Designing a minibinder against a PadR domain protein

The target was the transcription regulator PadR N-terminal domain-containing protein from Actinomycetota.

Target sequence: MTRQNPPLTEPQYFILASLMDGPLHGYGIIKAAEQATDGRLRIAVGTLYGALERMERAGLVAAGHEEIVDGRARRYYRLTEDGTEALGREALRMQQAAAVVIGRSRDAGAAPA

Starting binder sequence: SARRWLSPRERRRMRRRLFPPLARRLTERLEDFGATPGEIARHRRNLRRFLRVARISPEAARAALVDAAAMNAVLAQVPR

Computed backbone of the complex, before any changes:
Amino acid sequence: MTRQNPPLTEPQYFILASLMDGPLHGYGIIKAAEQATDGRLRIAVGTLYGALERMERAGLVAAGHEEIVDGRARRYYRLTEDGTEALGREALRMQQAAAVVIGRSRDAGAAPA
Amino acid sequence: SARRWLSPRERRRMRRRLFPPLARRLTERLEDFGATPGEIARHRRNLRRFLRVARISPEAARAALVDAAAMNAVLAQVPR
């Protein structure tokens, strides 16, 4: 059982972010990630399946089933506590990383620096 | 088999053999994900089109019938 979480890929980040407001079906995750990125991130169904499987194995998400409809159970996914922590840590890391570039852009007019 | 080129007749026969079972597996995956009937129908049409124009190789299609990772790879290529 590891206490360290590996870095999140961009799709993993937005998959986890989509679940902040509650559990979603896979198609709900796809739509939320696309909406959050103004259409830039269009996660294919097969890609999502693989990502969710890996993140579930890593303890970042958990799957459940809702009531069976027409003989098929539908699968919901939710954030775990570890998933929430990993998401927050990555968001902070990216904020700090962006500040490095933004600070350099303000100083770029003075050469040599 | 590993052919670089298939005749139009051979491609048509391959599509006819492979589409129905792939479409069933696609439908099952999309129902599990909560897709609507309209979304399923659109995805099935795109799968049929990609098979027709040989965007999915026969080897990949056959593997997807029996292997979940191979099915995920096929579904990653086919647009919603």

All structures and effects on binding described here were computed, and none has been tested by experiment.

The first mutant, D32E, was predicted to be a wash. In the binder's first helix, Asp32 hydrogen-bonded to target Tyr49 and paired its backbone with that of target Arg75. Glutamate, one carbon longer, kept the backbone bond but gave up the bond to the tyrosine. The starting design remained the incumbent, the best design so far and the parent of the next mutant.

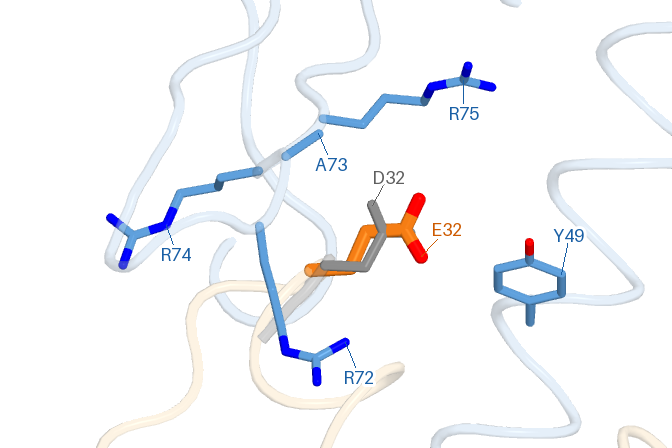
D32E is shown with the old side chain in gray, the new one in orange, and target residues, including Tyr49 and Arg75, in blue. Dashes in these pictures mark polar contacts in a single prediction; only those that persist from model to model count as bonds in the text.

The model estimated that R29I boosted binding. Arg29, also in the first helix, had rested against target Tyr49, whereas isoleucine reached both Tyr49 and Val45. A branched hydrocarbon probably suited this nonpolar patch better than a flexible, charged side chain. Elsewhere, binder Leu26 gained contact with target Val45, and binder Arg42 and His43 engaged target Tyr27. This mutant became the incumbent.

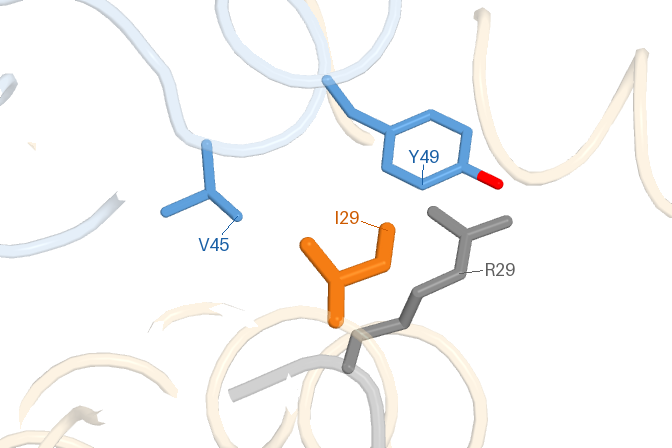
R29I is shown beside target Val45 and Tyr49.

For L75I with A76R, the predicted outcome was a loss of affinity. In the binder's fourth helix, Leu75 had grazed target Ala44 and Gly46, and isoleucine grazed only the glycine. Ala76 had made a backbone hydrogen bond to target Thr47. Arginine lost it, lay against target Gly46 and brought its positive charge near target Arg54. Repulsion may have contributed, although the two changes could not be judged separately. Neither was kept.

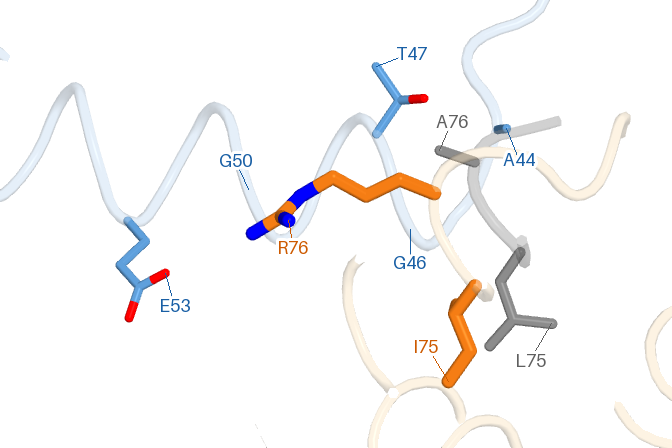
L75I and A76R are shown with target Ala44, Gly46 and Thr47.

Grafting R25E and L75Y onto the incumbent greatly loosened its predicted grip on the target. Arg25, in the binder's first helix, had hydrogen-bonded to target Tyr49, while binder Leu75 made only glancing contact. The mutant could not be placed reliably on the target, so it was unclear whether the charge reversal, the bulkier ring or both were responsible. The pair was discarded.

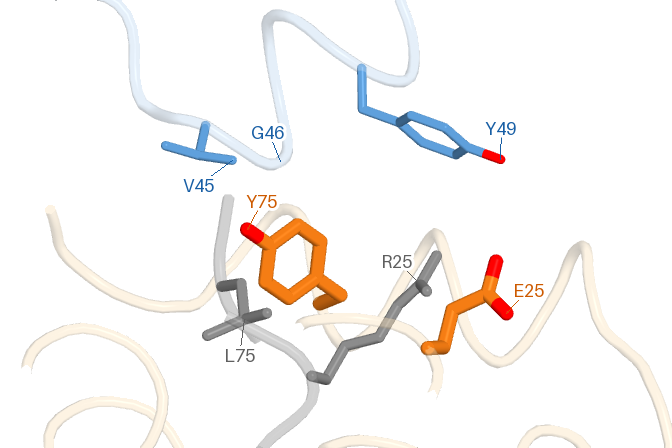
R25E and L75Y are shown near target Val45, Gly46 and Tyr49.

According to the model, L30K likely diminished binding severely. Leu30, in the binder's first helix, had nestled against target Tyr27 and Val45, and with lysine there no dependable binding arrangement emerged. Placing a charge between nonpolar side chains strips it of water without supplying a partner, a plausible cause of the loss. Leucine stayed.

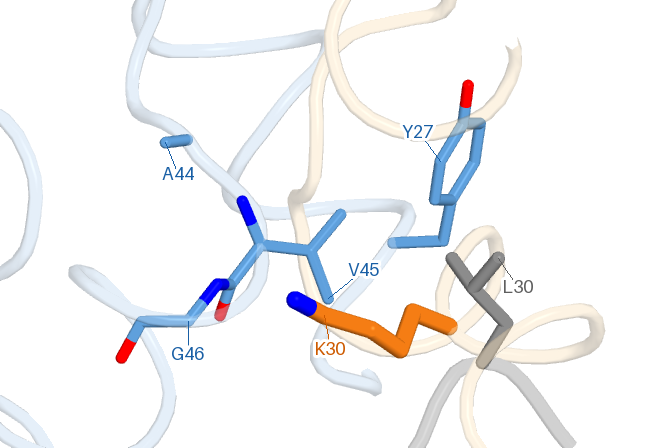
L30K is laid onto the earlier design's pose, beside target Tyr27 and Val45.

G34T was likely a major setback for modeled binding. Gly34, in the loop after the binder's first helix, only brushed target His25, Tyr27 and Arg74, yet the threonine mutant had no well-defined position on the target. Such light contacts did not explain the result. Glycine may have allowed a tight turn that a branched residue could not adopt, and it was retained.

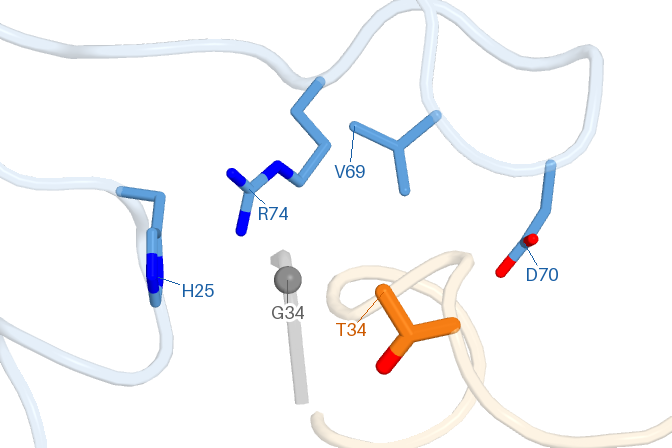
G34T is laid onto the earlier design's pose, near target His25, Val69, Asp70 and Arg74.

The model estimated that L30I weakened binding. Binder Leu30 had touched both Tyr27 and Val45 of the target, but isoleucine kept only Val45, and binder His43 also lost its packing against the tyrosine. Isoleucine is similarly nonpolar but branches closer to the backbone, so shape appeared to matter here as well as chemistry. The incumbent stood.

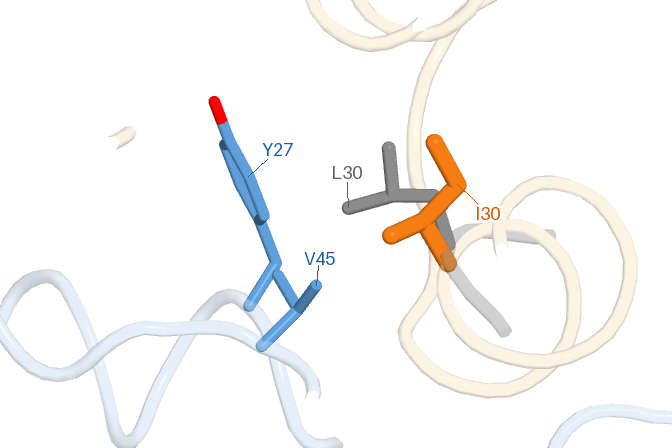
L30I is shown with target Tyr27 and Val45.

For D32E, now made in the design carrying Ile29, the predicted outcome was a gain of affinity. In this background, binder Asp32 merely leaned on target Arg75. Glutamate kept that contact and added a salt bridge and a hydrogen bond between the backbones, perhaps helped by its longer reach. The change was adopted, showing that a substitution judged neutral in one background can be worth revisiting after a neighbor has changed.

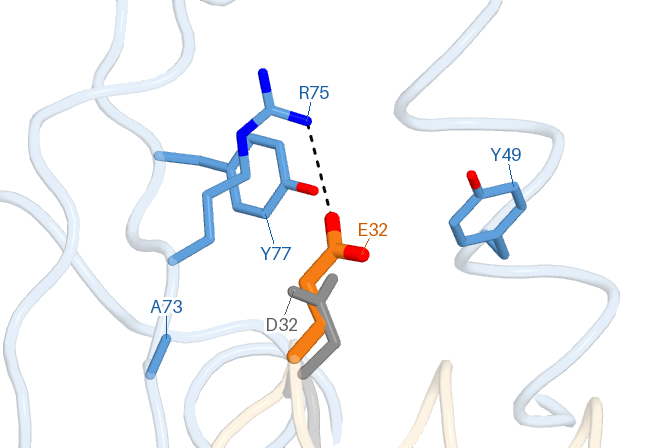
D32E is shown with target Tyr49, Ala73, Arg75 and Tyr77.

Introducing E32R and F33L sharply loosened the incumbent's computed grip. Arginine at binder position 32 abandoned target Arg75, whose charge it shared, for target Tyr49. Phe33, at the end of the binder's first helix, had filled a pocket lined by target Gly26, Tyr27, Val45, Leu48, Tyr49 and Leu52. Leucine preserved the backbone bonds there but no longer reached Val45, Tyr49 or Leu52. Binder Arg25 also lost its bond to target Tyr49. Either change could have done the damage, and both were dropped.

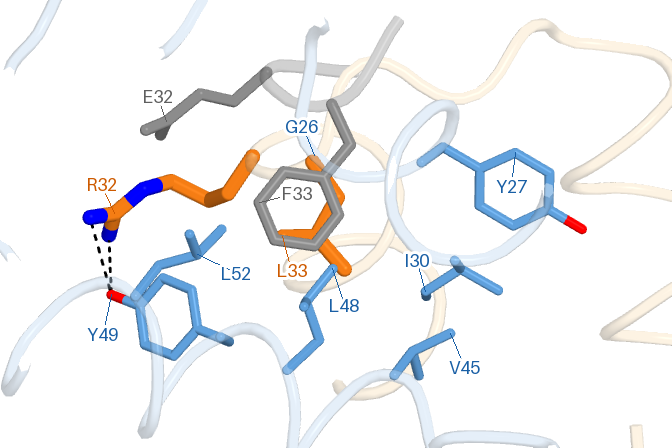
E32R and F33L are shown with target Gly26, Tyr27, Val45, Leu48, Tyr49 and Leu52.

Judging by the model, F33V likely reduced binding a great deal. The mutant yielded no trustworthy complex in which to examine contacts. Valine was presumably too short to fill the pocket occupied by binder Phe33, and because this change came alone, it showed how heavily the prediction depended on that position. It was not kept.

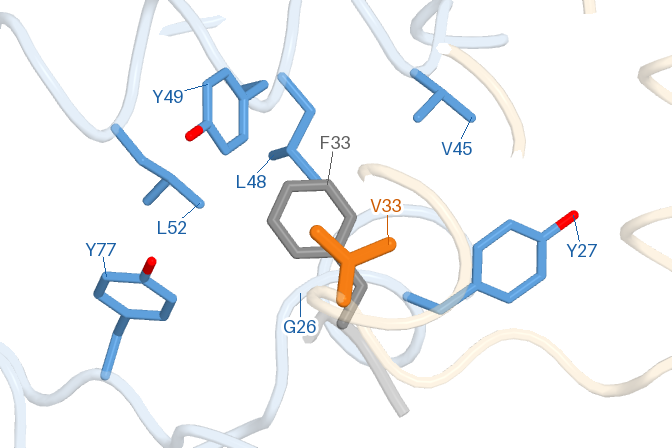
F33V is shown amid target Tyr27, Val45, Leu48, Tyr49 and Leu52.

L26H was predicted to be a setback. Leu26, in the binder's first helix, had lain against target Val45, whereas histidine found no lasting contact. Binder His43 also lost its packing with target Tyr27, as did binder Arg80 with target Ile43. A polar ring was probably a poorer partner for valine's methyl groups, and leucine remained.

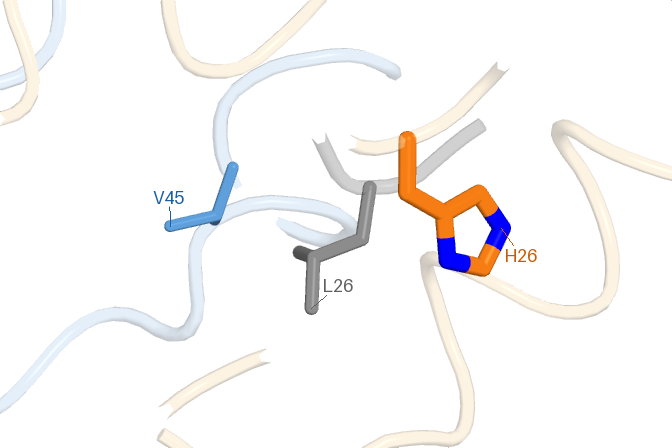
L26H is shown next to target Val45.

The model estimated that E32Y with F33A greatly diminished binding. Binder Tyr32 gave up the salt bridge but hydrogen-bonded to target Glu66 and Arg75 and touched Ala73. Binder Ala33 still packed against target Gly26 and Tyr49 but left the rest of the pocket unfilled, and binder Leu26 and Ile29 came away from target Val45. The tyrosine's new contacts may have been unable to offset the missing phenyl ring, though neither change was tested alone. The incumbent was unchanged.

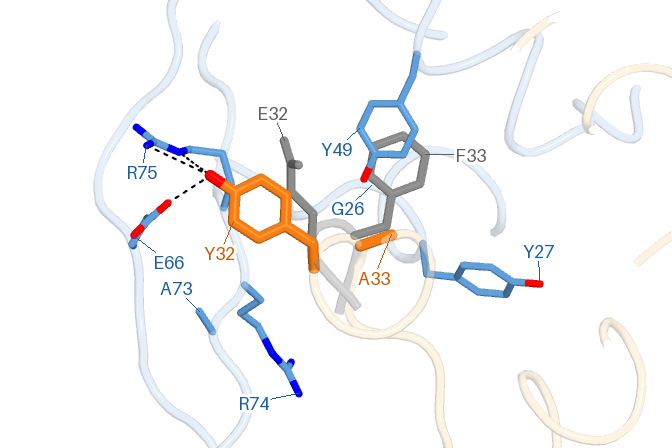
E32Y and F33A are shown with target Gly26, Tyr49, Glu66, Ala73 and Arg75.

For R80D, the computed outcome was a loss of affinity. Arg80, the binder's last residue, had stretched along target Ile30, Ile43 and Ala44, forming a salt bridge with Glu34 and a hydrogen bond to the backbone of Ile43. Aspartate exchanged all this for contact with target Arg42. It seemed to lack both the length and the charge that this site favored, so arginine stayed.

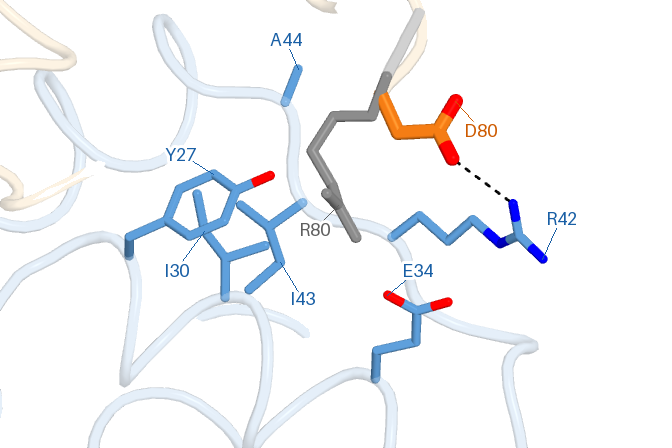
R80D is shown with target Ile30, Glu34, Arg42, Ile43 and Ala44.

Grafting F33W onto the incumbent improved its predicted grip. Tryptophan retained all the packing of binder Phe33, extended it to target Ile30 and hydrogen-bonded to target Tyr77. The backbone bond to target Tyr27 survived, although that to Gly26 did not. The larger indole ring probably filled the pocket more completely, and it carries a hydrogen-bond donor that a phenyl ring lacks. This mutant became the incumbent.

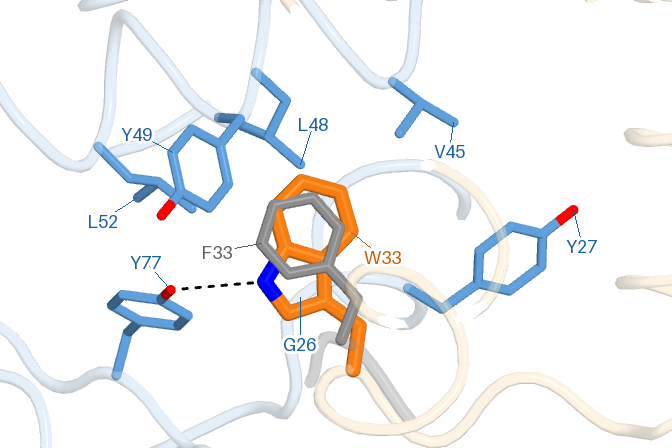
F33W is shown among target Tyr27, Val45, Leu48, Tyr49, Leu52 and Tyr77.

By the model's account, W33L likely weakened binding drastically. Leucine made backbone bonds with target His25, Gly26 and Tyr27, but lost touch with Ile30, Val45, Tyr49, Leu52 and Tyr77. Binder Arg25 and Asn72 also let go of target Tyr49, and binder Glu32 lost its backbone bond to target Arg75. Backbone bonding apparently could not substitute for a filled pocket, and the change was rejected.

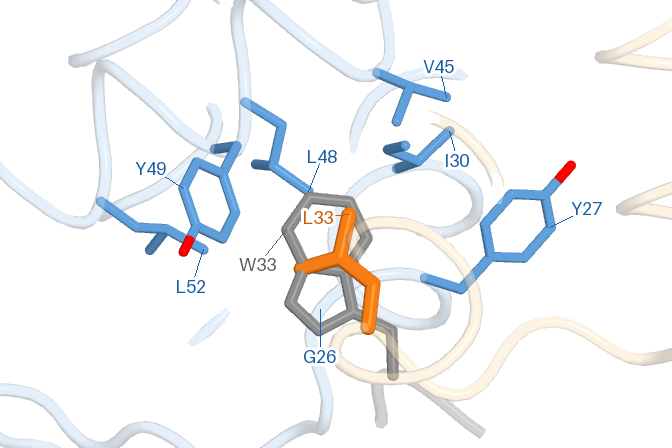
W33L is shown with target Gly26, Tyr27, Ile30, Leu48 and Leu52.

A76L was likely a large setback for predicted affinity. Binder Ala76 sat against target Gly46 and Thr47, and leucine touched the same residues, so the contacts offered no explanation. One possibility was that the fourth helix approached too closely to accept a large side chain, which would also fit the earlier mutant containing A76R. Alanine was kept.

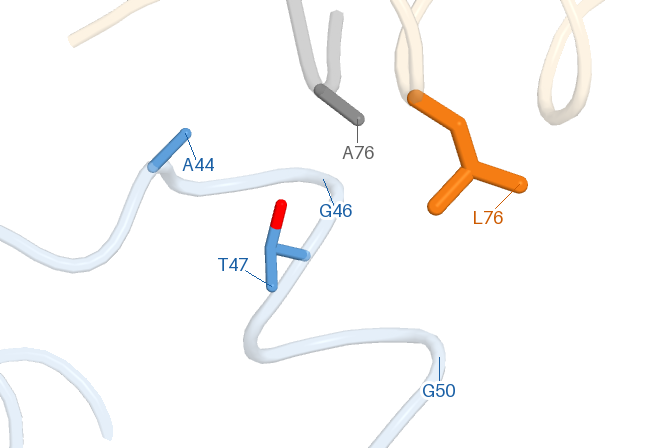
A76L is shown near target Ala44, Gly46, Thr47 and Gly50.

The model estimated that W33M cut binding steeply. Binder Trp33 had spanned the pocket and bonded to target Tyr77, but the methionine mutant settled into no convincing orientation. Methionine is nonpolar and fairly long, so the loss suggested that the pocket also called for a broad, rigid ring. The incumbent held.

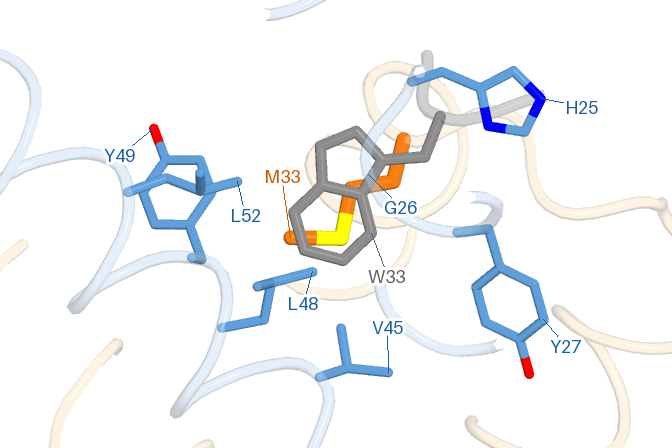
W33M is shown with target Tyr27, Val45, Leu48, Tyr49 and Leu52.

For M71Q with L75F, the predicted outcome was a gain of affinity. Both lay in the binder's fourth helix, where neither methionine nor glutamine at position 71 made persistent contact with the target. Binder Leu75 had only skimmed target Ala44 and Gly46, whereas phenylalanine pressed against target Val45, which binder Leu30 ceased to touch. The new ring was the more visible explanation, but a contribution from glutamine could not be excluded. Both changes were carried forward.

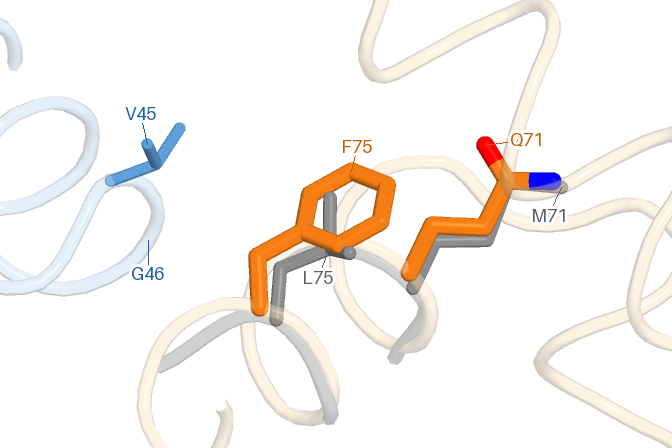
M71Q and L75F are shown with target Val45 and Gly46.

Putting W33F into the incumbent greatly loosened its modeled grip. Phenylalanine still occupied the pocket but lost target Ile30 and the hydrogen bond to target Tyr77. A backbone bond to target His25 and renewed contact between binder Leu30 and target Val45 evidently did not compensate. The reversal supported the earlier preference for tryptophan, which was retained.

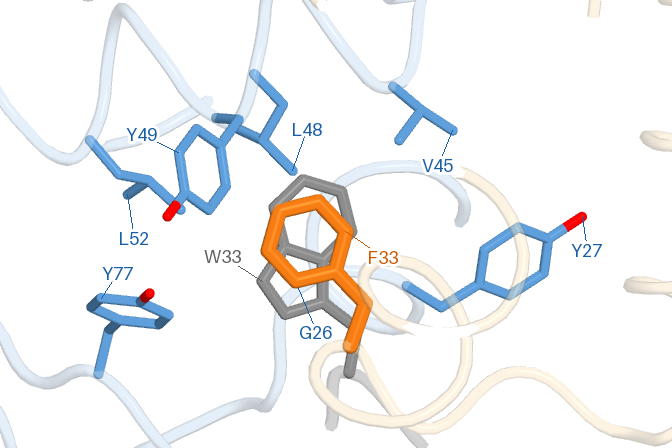
W33F is shown with target Tyr27, Val45, Leu48, Tyr49, Leu52 and Tyr77.

The best design overall carried R29I, D32E, F33W, M71Q and L75F. It was predicted to bind far better than the starting design, and its interface was modeled with confidence.

Final binder sequence: SARRWLSPRERRRMRRRLFPPLARRLTEILEEWGATPGEIARHRRNLRRFLRVARISPEAARAALVDAAAQNAVFAQVPR

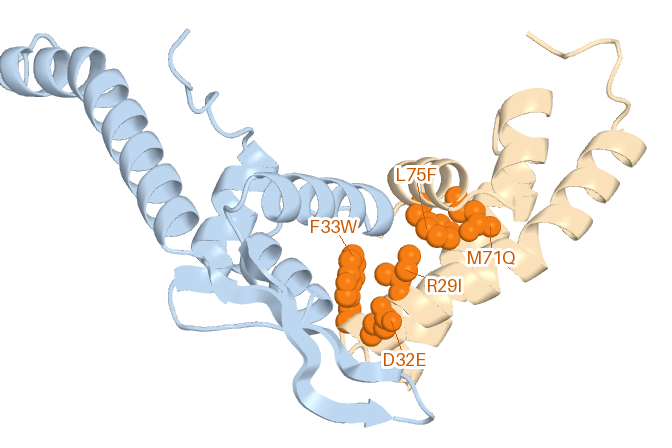
The whole final complex is shown with the target in pale blue, the binder in pale orange, and the side chains that differ from the start as orange spheres.

Above all, the predictions favored a large aromatic side chain at binder position 33, preferably tryptophan, which filled the target's nonpolar pocket and bonded to its Tyr77. Around this anchor they favored nonpolar binder residues, Leu26, Ile29 and Leu30, over target Val45, Tyr49 and Tyr27, respectively. Binder Phe75 added to that cover, though it was tested only alongside Gln71. Among charged residues, they favored binder Arg80 opposite target Glu34 and, once Ile29 was present, binder Glu32 beside target Arg75, where the final model retained the backbone bond but not the salt bridge. They also favored leaving binder Gly34 and Ala76 small. The changes to avoid, by these estimates, were a smaller or nonaromatic residue at binder position 33, polar residues at 26 or 30, branching near the backbone at 30 or 34, added bulk at 76, and a short acidic side chain at 80.